The nanobody in this example covers a patch of the Lsr2 protein of Williamsia muralis where strands, helices and loops bring aromatic, aliphatic and charged side chains together. All structures and effects on binding described here are computed estimates, and none has been measured.

Target sequence: MAKKTVVEFIDDLDGKPIEIDDLNTIEWSWRGVDYVLDTSTPNLEKIEEGKVPFTTVLSKSTRVSGRRRSASGARRATGASGDAGERAAIRAWARDQGYDVGDRGRISSEIVAAYYGQSGAR

Starting nanobody: QVQLVESGGGLVQAGGSLKVSCAASGRSLINYLLAWFRQAPGKEREFVSGIDVGYITEYADSVKGRFTISRDNTKNTVSLQMDSLKPEDTAVYYCAARLLLRGGKRDPDSYDYWGQGTQVTVSS

Predicted starting complex, target first:
Amino acid sequence: MAKKTVVEFIDDLDGKPIEIDDLNTIEWSWRGVDYVLDTSTPNLEKIEEGKVPFTTVLSKSTRVSGRRRSASGARRATGASGDAGERAAIRAWARDQGYDVGDRGRISSEIVAAYYGQSGAR
Amino acid sequence: QVQLVESGGGLVQAGGSLKVSCAASGRSLINYLLAWFRQAPGKEREFVSGIDVGYITEYADSVKGRFTISRDNTKNTVSLQMDSLKPEDTAVYYCAARLLLRGGKRDPDSYDYWGQGTQVTVSS
């Protein structure tokens, strides 16, 4: 009995198979975490052209190293209630997306989830 | 390819304010790390401020609290509001862009696209 191993590359953005000559592996880092995105040349071009939002690139990327952000880690790491720079970034992003968000106060969980590219029921 | 053009430089008195802007053509900046660098005569180009794809900002210690970076992906621009200007802020200001950052915002060698610069002069 002969055994054959077949390696198939799957596009992280759309779930379709990629031929090895068309595979692009994008290594990137954000906020101390390293990510990898495997995608086809046409889909990489869409990212470069701004046709794929950052939040989609983030949510479809695989984390490969670095510190994980966690709720307990955030609570223990600083005396601040959440990262002030992060809250300001989410508000600025949300305004550019058309969300109604104020200069201060709580940021809704729906907006925070949208920022990280997470679909929510609410 | 991305082309970057700065504007808004000029002469301003110490303690004054100035806003420089950078407009991009060719592509949307939505997936780019954007930064401002400056270079005074006889000095190396130095990092001033950066704003990443997730709108996270960073500032050089010398400008923190006085300068504010912002981006407007709808207008395809990045801007630097400079308040409480000092004569040592005199420099040519350059905007720069890099697709998806891997590493720190402060290294000029990590940026792929540069503008031609705009002169900012702060008189005593």

Numbering is sequential along each chain, without antibody conventions. Residues belong to the nanobody unless marked as the target's. Each mutant is compared with the parent sequence, the best design up to that point.

## Mutant 1: G54L/L100V

In CDR2, the G54 backbone hydrogen-bonds to target Y115, while L100 in CDR3 rests on target W28. The modelled interaction gets stronger, and this mutant becomes the parent sequence. L54 and V100 both lie against target W30 and F54, and V53 now reaches target W30 too. D52 trades its hydrogen bond to that tryptophan for packing, and D72 no longer sits near the like-charged target D96. Better burial of the aromatic rings probably helps, though neither mutation can be credited alone.

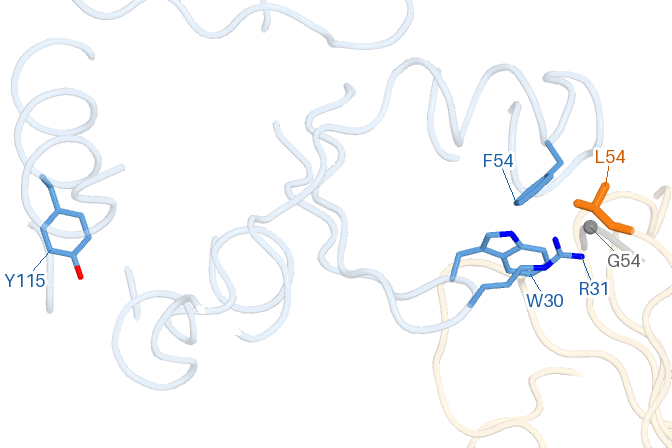
G54L near target W30, R31, F54 and Y115, with the old residue gray, the new one orange and target residues blue. Dashes in these pictures mark polar contacts in a single prediction; the text counts only contacts that most of the models share.

## Mutant 2: Y32N/D52I

Y32 in CDR1 leans on target E48 and hydrogen-bonds to its backbone; D52 touches target W30. Predicted affinity is far lower, with no reliable binding mode. Asparagine may be too short to replace tyrosine, and isoleucine removes a potentially useful charge.

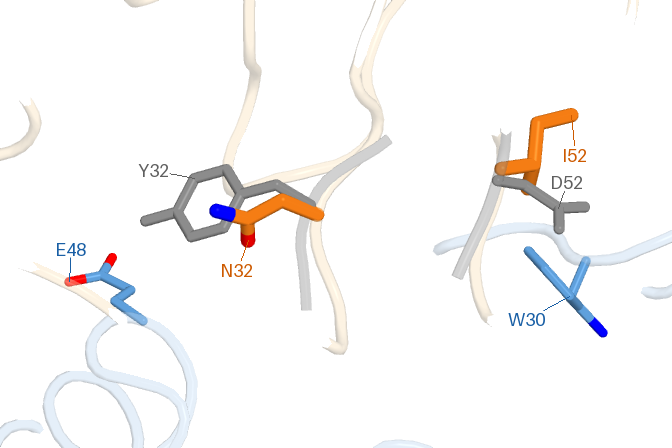
D52I and Y32N overlaid on the parent pose, with target W30 and E48.

## Mutant 3: Y32L/L101S

Y32, the partner of target E48, changes along with L101, a CDR3 residue nestled among target I26, W28 and I47. The calculation strongly disfavors the pair and cannot place the nanobody confidently. Leucine lacks tyrosine's hydroxyl, and serine would probably leave a hydrophobic pocket unfilled.

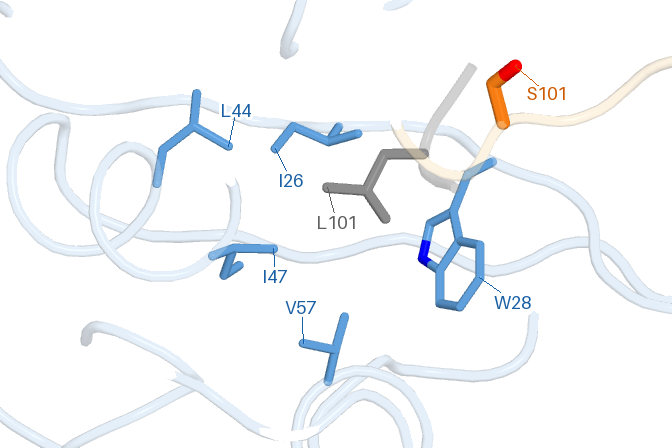
L101S overlaid on the parent pose, among target I26, W28, L44, I47 and V57.

## Mutant 4: I30Y/Y32L

In CDR1, I30 covers target G50 and Y32 holds target E48. These mutations are expected to hurt badly, and the docking becomes uncertain. An aromatic ring at position 30 apparently cannot make up for the one lost at 32.

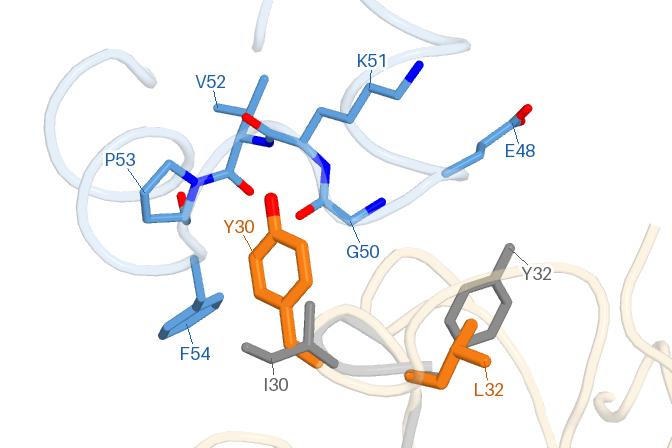
I30Y and Y32L overlaid on the parent pose, beside target E48 and G50 through F54.

## Mutant 5: D52L/L54F/L99V

D52 touches target W30, L54 touches target W30 and F54, and L99 in CDR3 lies along target E48. The combination is computed to be very unfavorable, yielding no dependable complex. All the replacements are hydrophobic, which suggests that greasiness cannot substitute for fit.

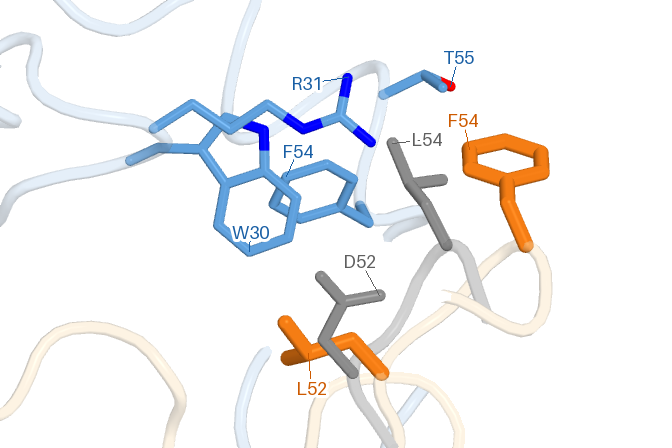
L54F and D52L overlaid on the parent pose, near target W30, R31, F54 and T55.

## Mutant 6: L54P/L99Q

These leucines contact the target's W30/F54 pair and its E48, respectively. The modelled interaction gets much weaker, and no clear pose emerges. Proline may distort CDR2, while glutamine makes a packing position polar.

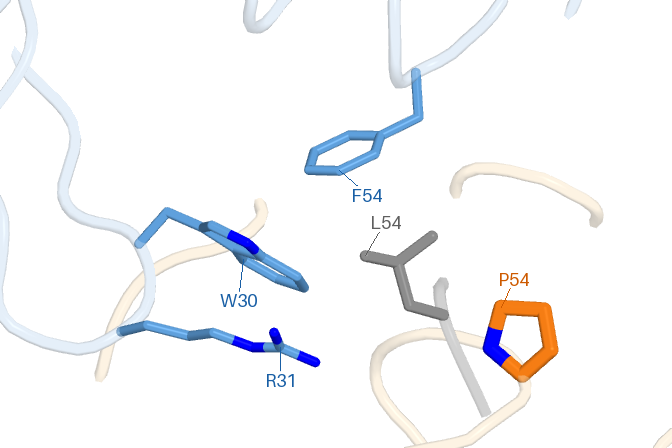
L54P overlaid on the parent pose, near target W30, R31 and F54.

## Mutant 7: R27N/N31F/I56W

In CDR1, R27 lies over target E48 and E49, and N31 hydrogen-bonds to the backbone of target I47, V52 and F54. I56 in CDR2 grazes target R31. Predicted affinity falls sharply, and the placement is unreliable. Phenylalanine cannot make asparagine's side-chain hydrogen bonds, a plausible cause, although the other mutations may contribute.

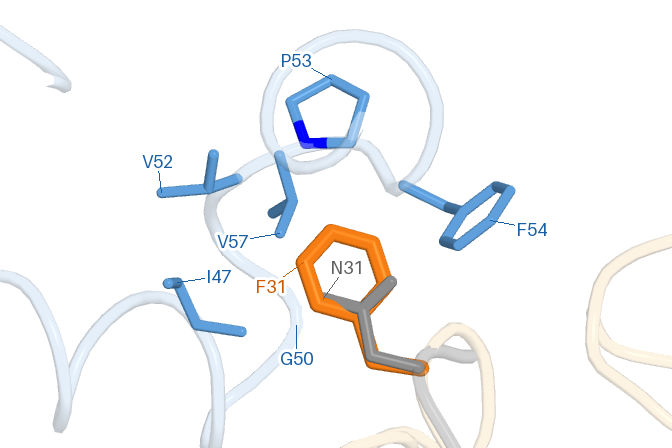
N31F overlaid on the parent pose, among target I47, G50, V52, P53, F54 and V57.

## Mutant 8: D52V/L99R

D52 sits against target W30, and L99 against target E48. The calculation heavily disfavors this mutant and finds no convincing arrangement. Arginine might seem a natural partner for glutamate, but any attraction appears insufficient to offset losing the leucine and aspartate.

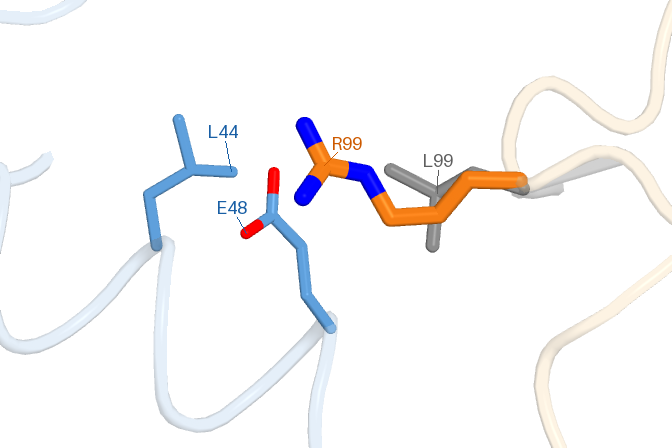
L99R overlaid on the parent pose, beside target L44 and E48.

## Mutant 9: Y32L/V100L

Y32 binds target E48, and V100, which contacts target W30 and F54, reverts to its starting identity. The result is computed to be much less favorable, with an ill-defined complex. Since the starting design accommodates L100, suspicion falls mainly on Y32L.

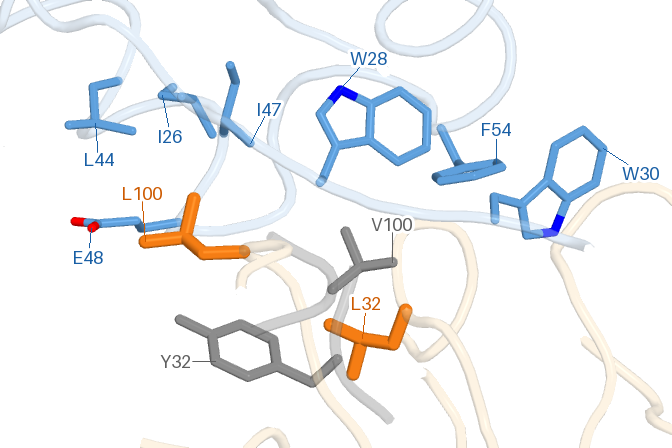
V100L and Y32L with target I26, W28, W30, L44, I47, E48 and F54.

## Mutant 10: I30T/L101I

I30 covers target G50, and L101 occupies the pocket formed by target I26, W28 and I47. Predicted affinity is lower. I101 keeps the same neighbors, but T30 makes no lasting contact. That lost packing may explain the decline, as may the different branching of isoleucine.

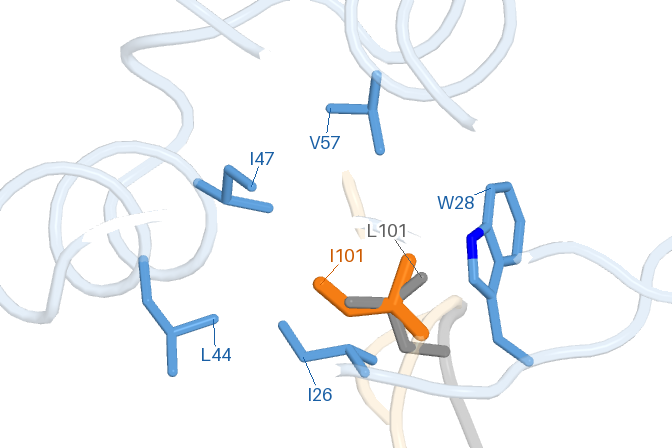
L101I with the parent overlaid on the new pose, among target I26, W28, L44, I47 and V57.

## Mutant 11: S28T/V100S/L101F

S28 in CDR1 brushes target E48, E49 and G50. V100 meets target W30 and F54, and L101 fills the neighboring pocket. The modelled interaction weakens greatly, leaving no trustworthy pose. Serine probably covers the rings poorly, and phenylalanine may crowd the pocket.

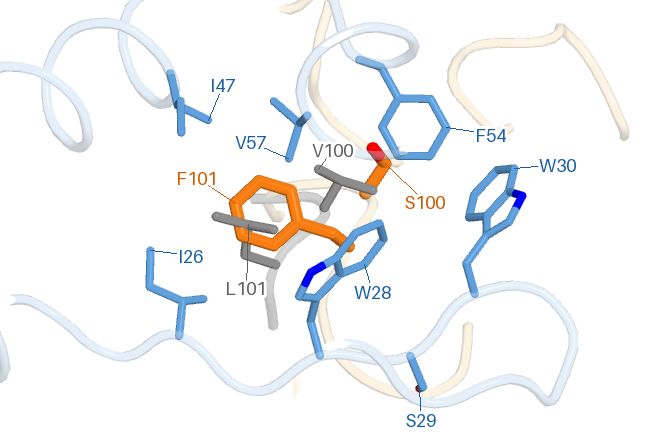
L101F and V100S with target I26, W28, S29, W30, I47, F54 and V57.

## Mutant 12: R27A/Y32S

Both original residues contact target E48, and R27 also reaches target E49. Shortening them is expected to hurt severely, and the nanobody has no settled position. The small replacements presumably leave this acidic helix uncovered.

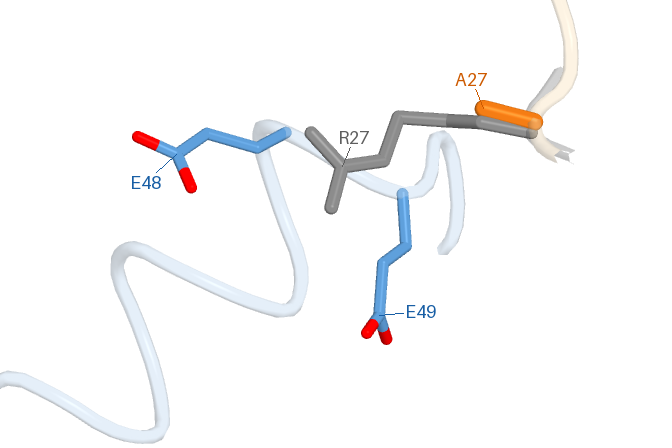
R27A overlaid on the parent pose, beside target E48 and E49.

## Mutant 13: L33Y/I56R

L33 in CDR1 has no consistent target contact, and I56 only skims target R31. The calculation favors this mutant, which becomes the parent sequence. Y33 also stays off the target. R56 packs against target R31 despite their like charges, and D52 gains a salt bridge to that same target arginine. The bridge may outweigh the repulsion, and Y33 could help indirectly by shaping the loops.

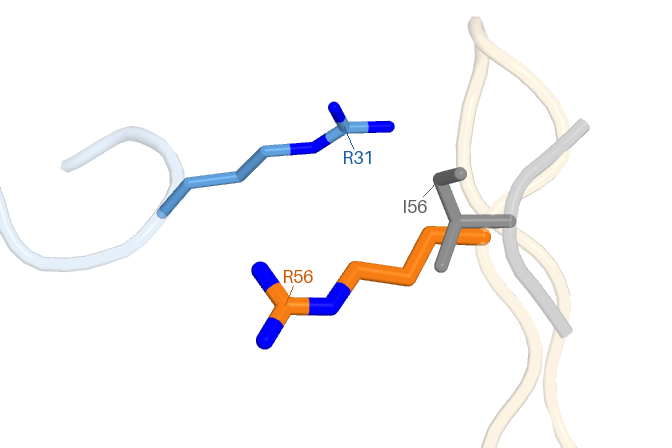
I56R beside target R31.

## Mutant 14: L99W/L101I

L99 flanks target E48, and L101 sits among target I26, W28 and I47. Predicted affinity is much lower, and the binding mode is unresolved. Mutant 10 keeps its pose with I101, so the bulky tryptophan is the likelier disruption.

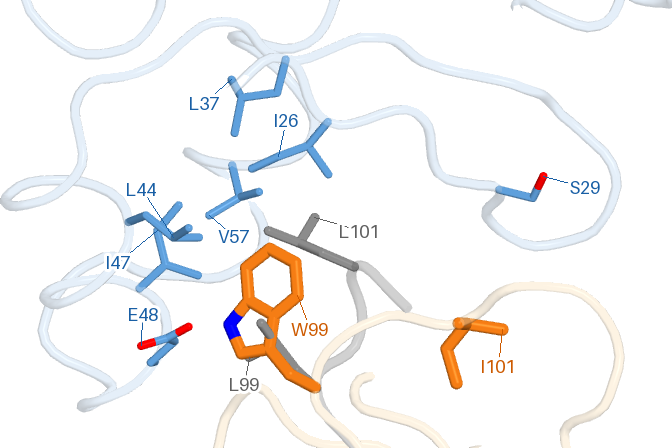
L101I and L99W overlaid on the parent pose, with target I26, S29, L37, L44, I47, E48 and V57.

## Mutant 15: Y55G/R98L/D109N

Y55 in CDR2 touches target A89, A92, W93 and D96 in the starting design, but has no stable contact in the parent sequence. Neither do R98 and D109 in CDR3. The modelled interaction gets stronger, and all three mutations are carried forward. G55 lightly touches target R31, L98 and N109 remain off the target, and V100 adds target W28 to its neighbors. These small differences do not clearly explain the gain; the loops may simply settle better.

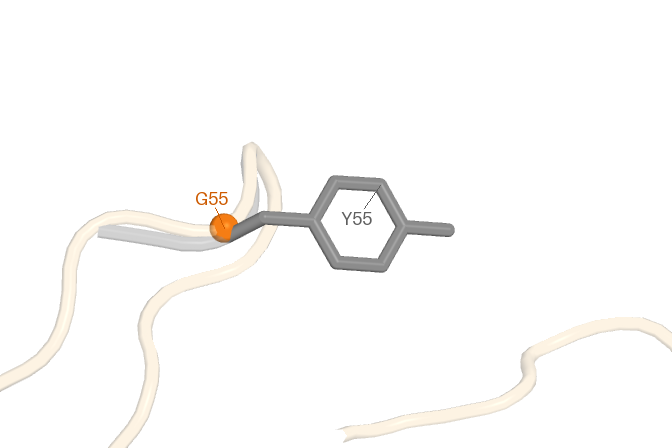
Y55G, with no target residue near enough to be drawn.

## Mutant 16: V53Y/L99G/L101M

V53 in CDR2 rests on target W30 and F54, L99 on target E48, and L101 in its hydrophobic pocket. The set is computed to be highly unfavorable, with no credible docking. Tyrosine may be too large, glycine removes a packing side chain, and methionine changes the fit in the pocket.

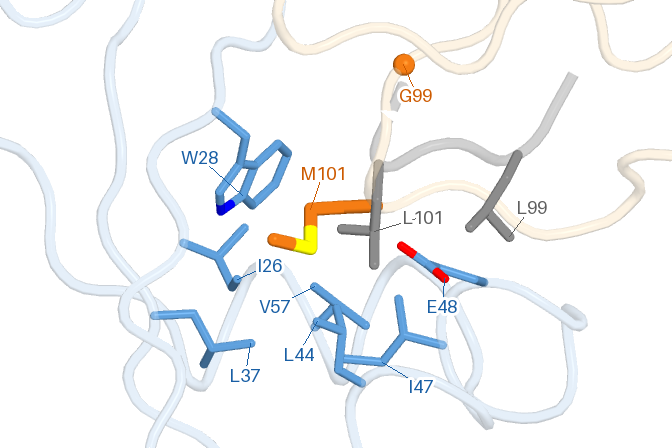
L101M and L99G with target I26, W28, L37, L44, I47, E48 and V57.

## Mutant 17: R56I/L101F

R56 lies against target R31, and L101 against target I26, W28 and I47. Predicted affinity is far lower. I56 makes only glancing contact with target R31. F101 keeps target W28 and I47 but exchanges target I26 for F54 and V57. I30 loses target G50, and V100 loses target W28, suggesting that the larger ring displaces neighboring contacts, though the reversion at 56 may also matter.

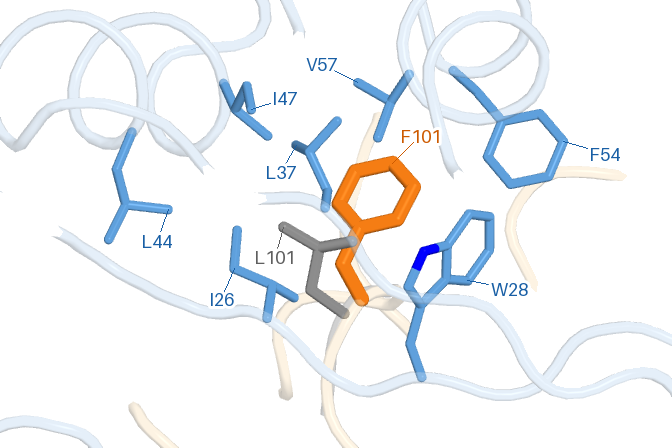
L101F among target I26, W28, L37, L44, I47, F54 and V57.

## Mutant 18: R56L/L98G/V100P

R56 contacts target R31, L98 has no regular target partner, and V100 spans target W28, W30 and F54. The modelled interaction gets weaker. L56 and P100 keep those partners, and G98 gains none. N31 adds packing and a hydrogen bond to the backbone of target F54, while I30 leaves target G50. The contacts offer no clear explanation, but glycine and proline may alter the shape of CDR3.

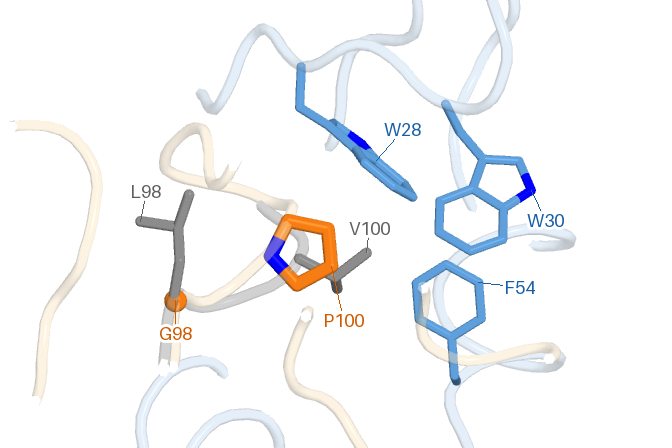
V100P and L98G with target W28, W30 and F54.

## What the predictions favor

The best design is mutant 15, which carries L33Y/G54L/Y55G/I56R/R98L/L100V/D109N. Its interface is confidently modelled, and its predicted affinity is far higher than that of the starting nanobody.

Final sequence: QVQLVESGGGLVQAGGSLKVSCAASGRSLINYYLAWFRQAPGKEREFVSGIDVLGRTEYADSVKGRFTISRDNTKNTVSLQMDSLKPEDTAVYYCAALLVLRGGKRDPNSYDYWGQGTQVTVSS

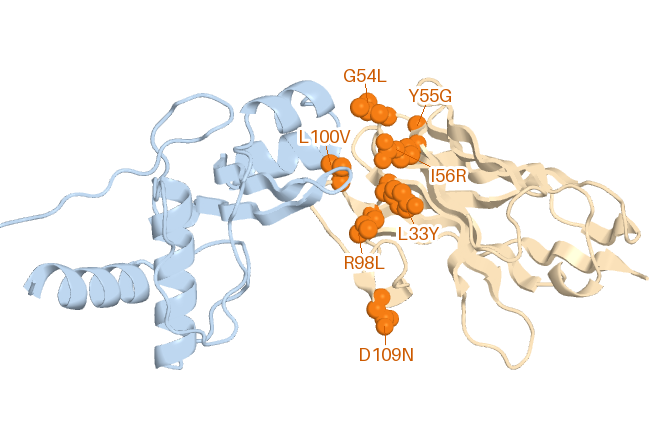
The final complex, with the target pale blue, the nanobody pale orange and the mutated side chains as orange spheres.

The predictions favor modestly sized aliphatic side chains on the target's hydrophobic surface: V53, L54 and V100 over target W30 and F54, with V100 also reaching target W28, and L101 among target I26, W28 and I47. Around target E48 they favor Y32, L99 and R27, with R102 supplying a salt bridge. N31 provides hydrogen bonds to the target backbone, and I30 covers target G50. At target R31, the preferred arrangement is an acidic D52 with R56 alongside.

Every mutant that replaces Y32, D52, L99 or L101 is disfavored, as are those that put aromatic rings at 53 or 54, or serine or proline at 100. Because mutations always come in combination, these warnings remain inferences. The calculation favors preserving the hydrogen bonds and close aliphatic fit, and avoiding extra bulk or polarity in the hydrophobic center.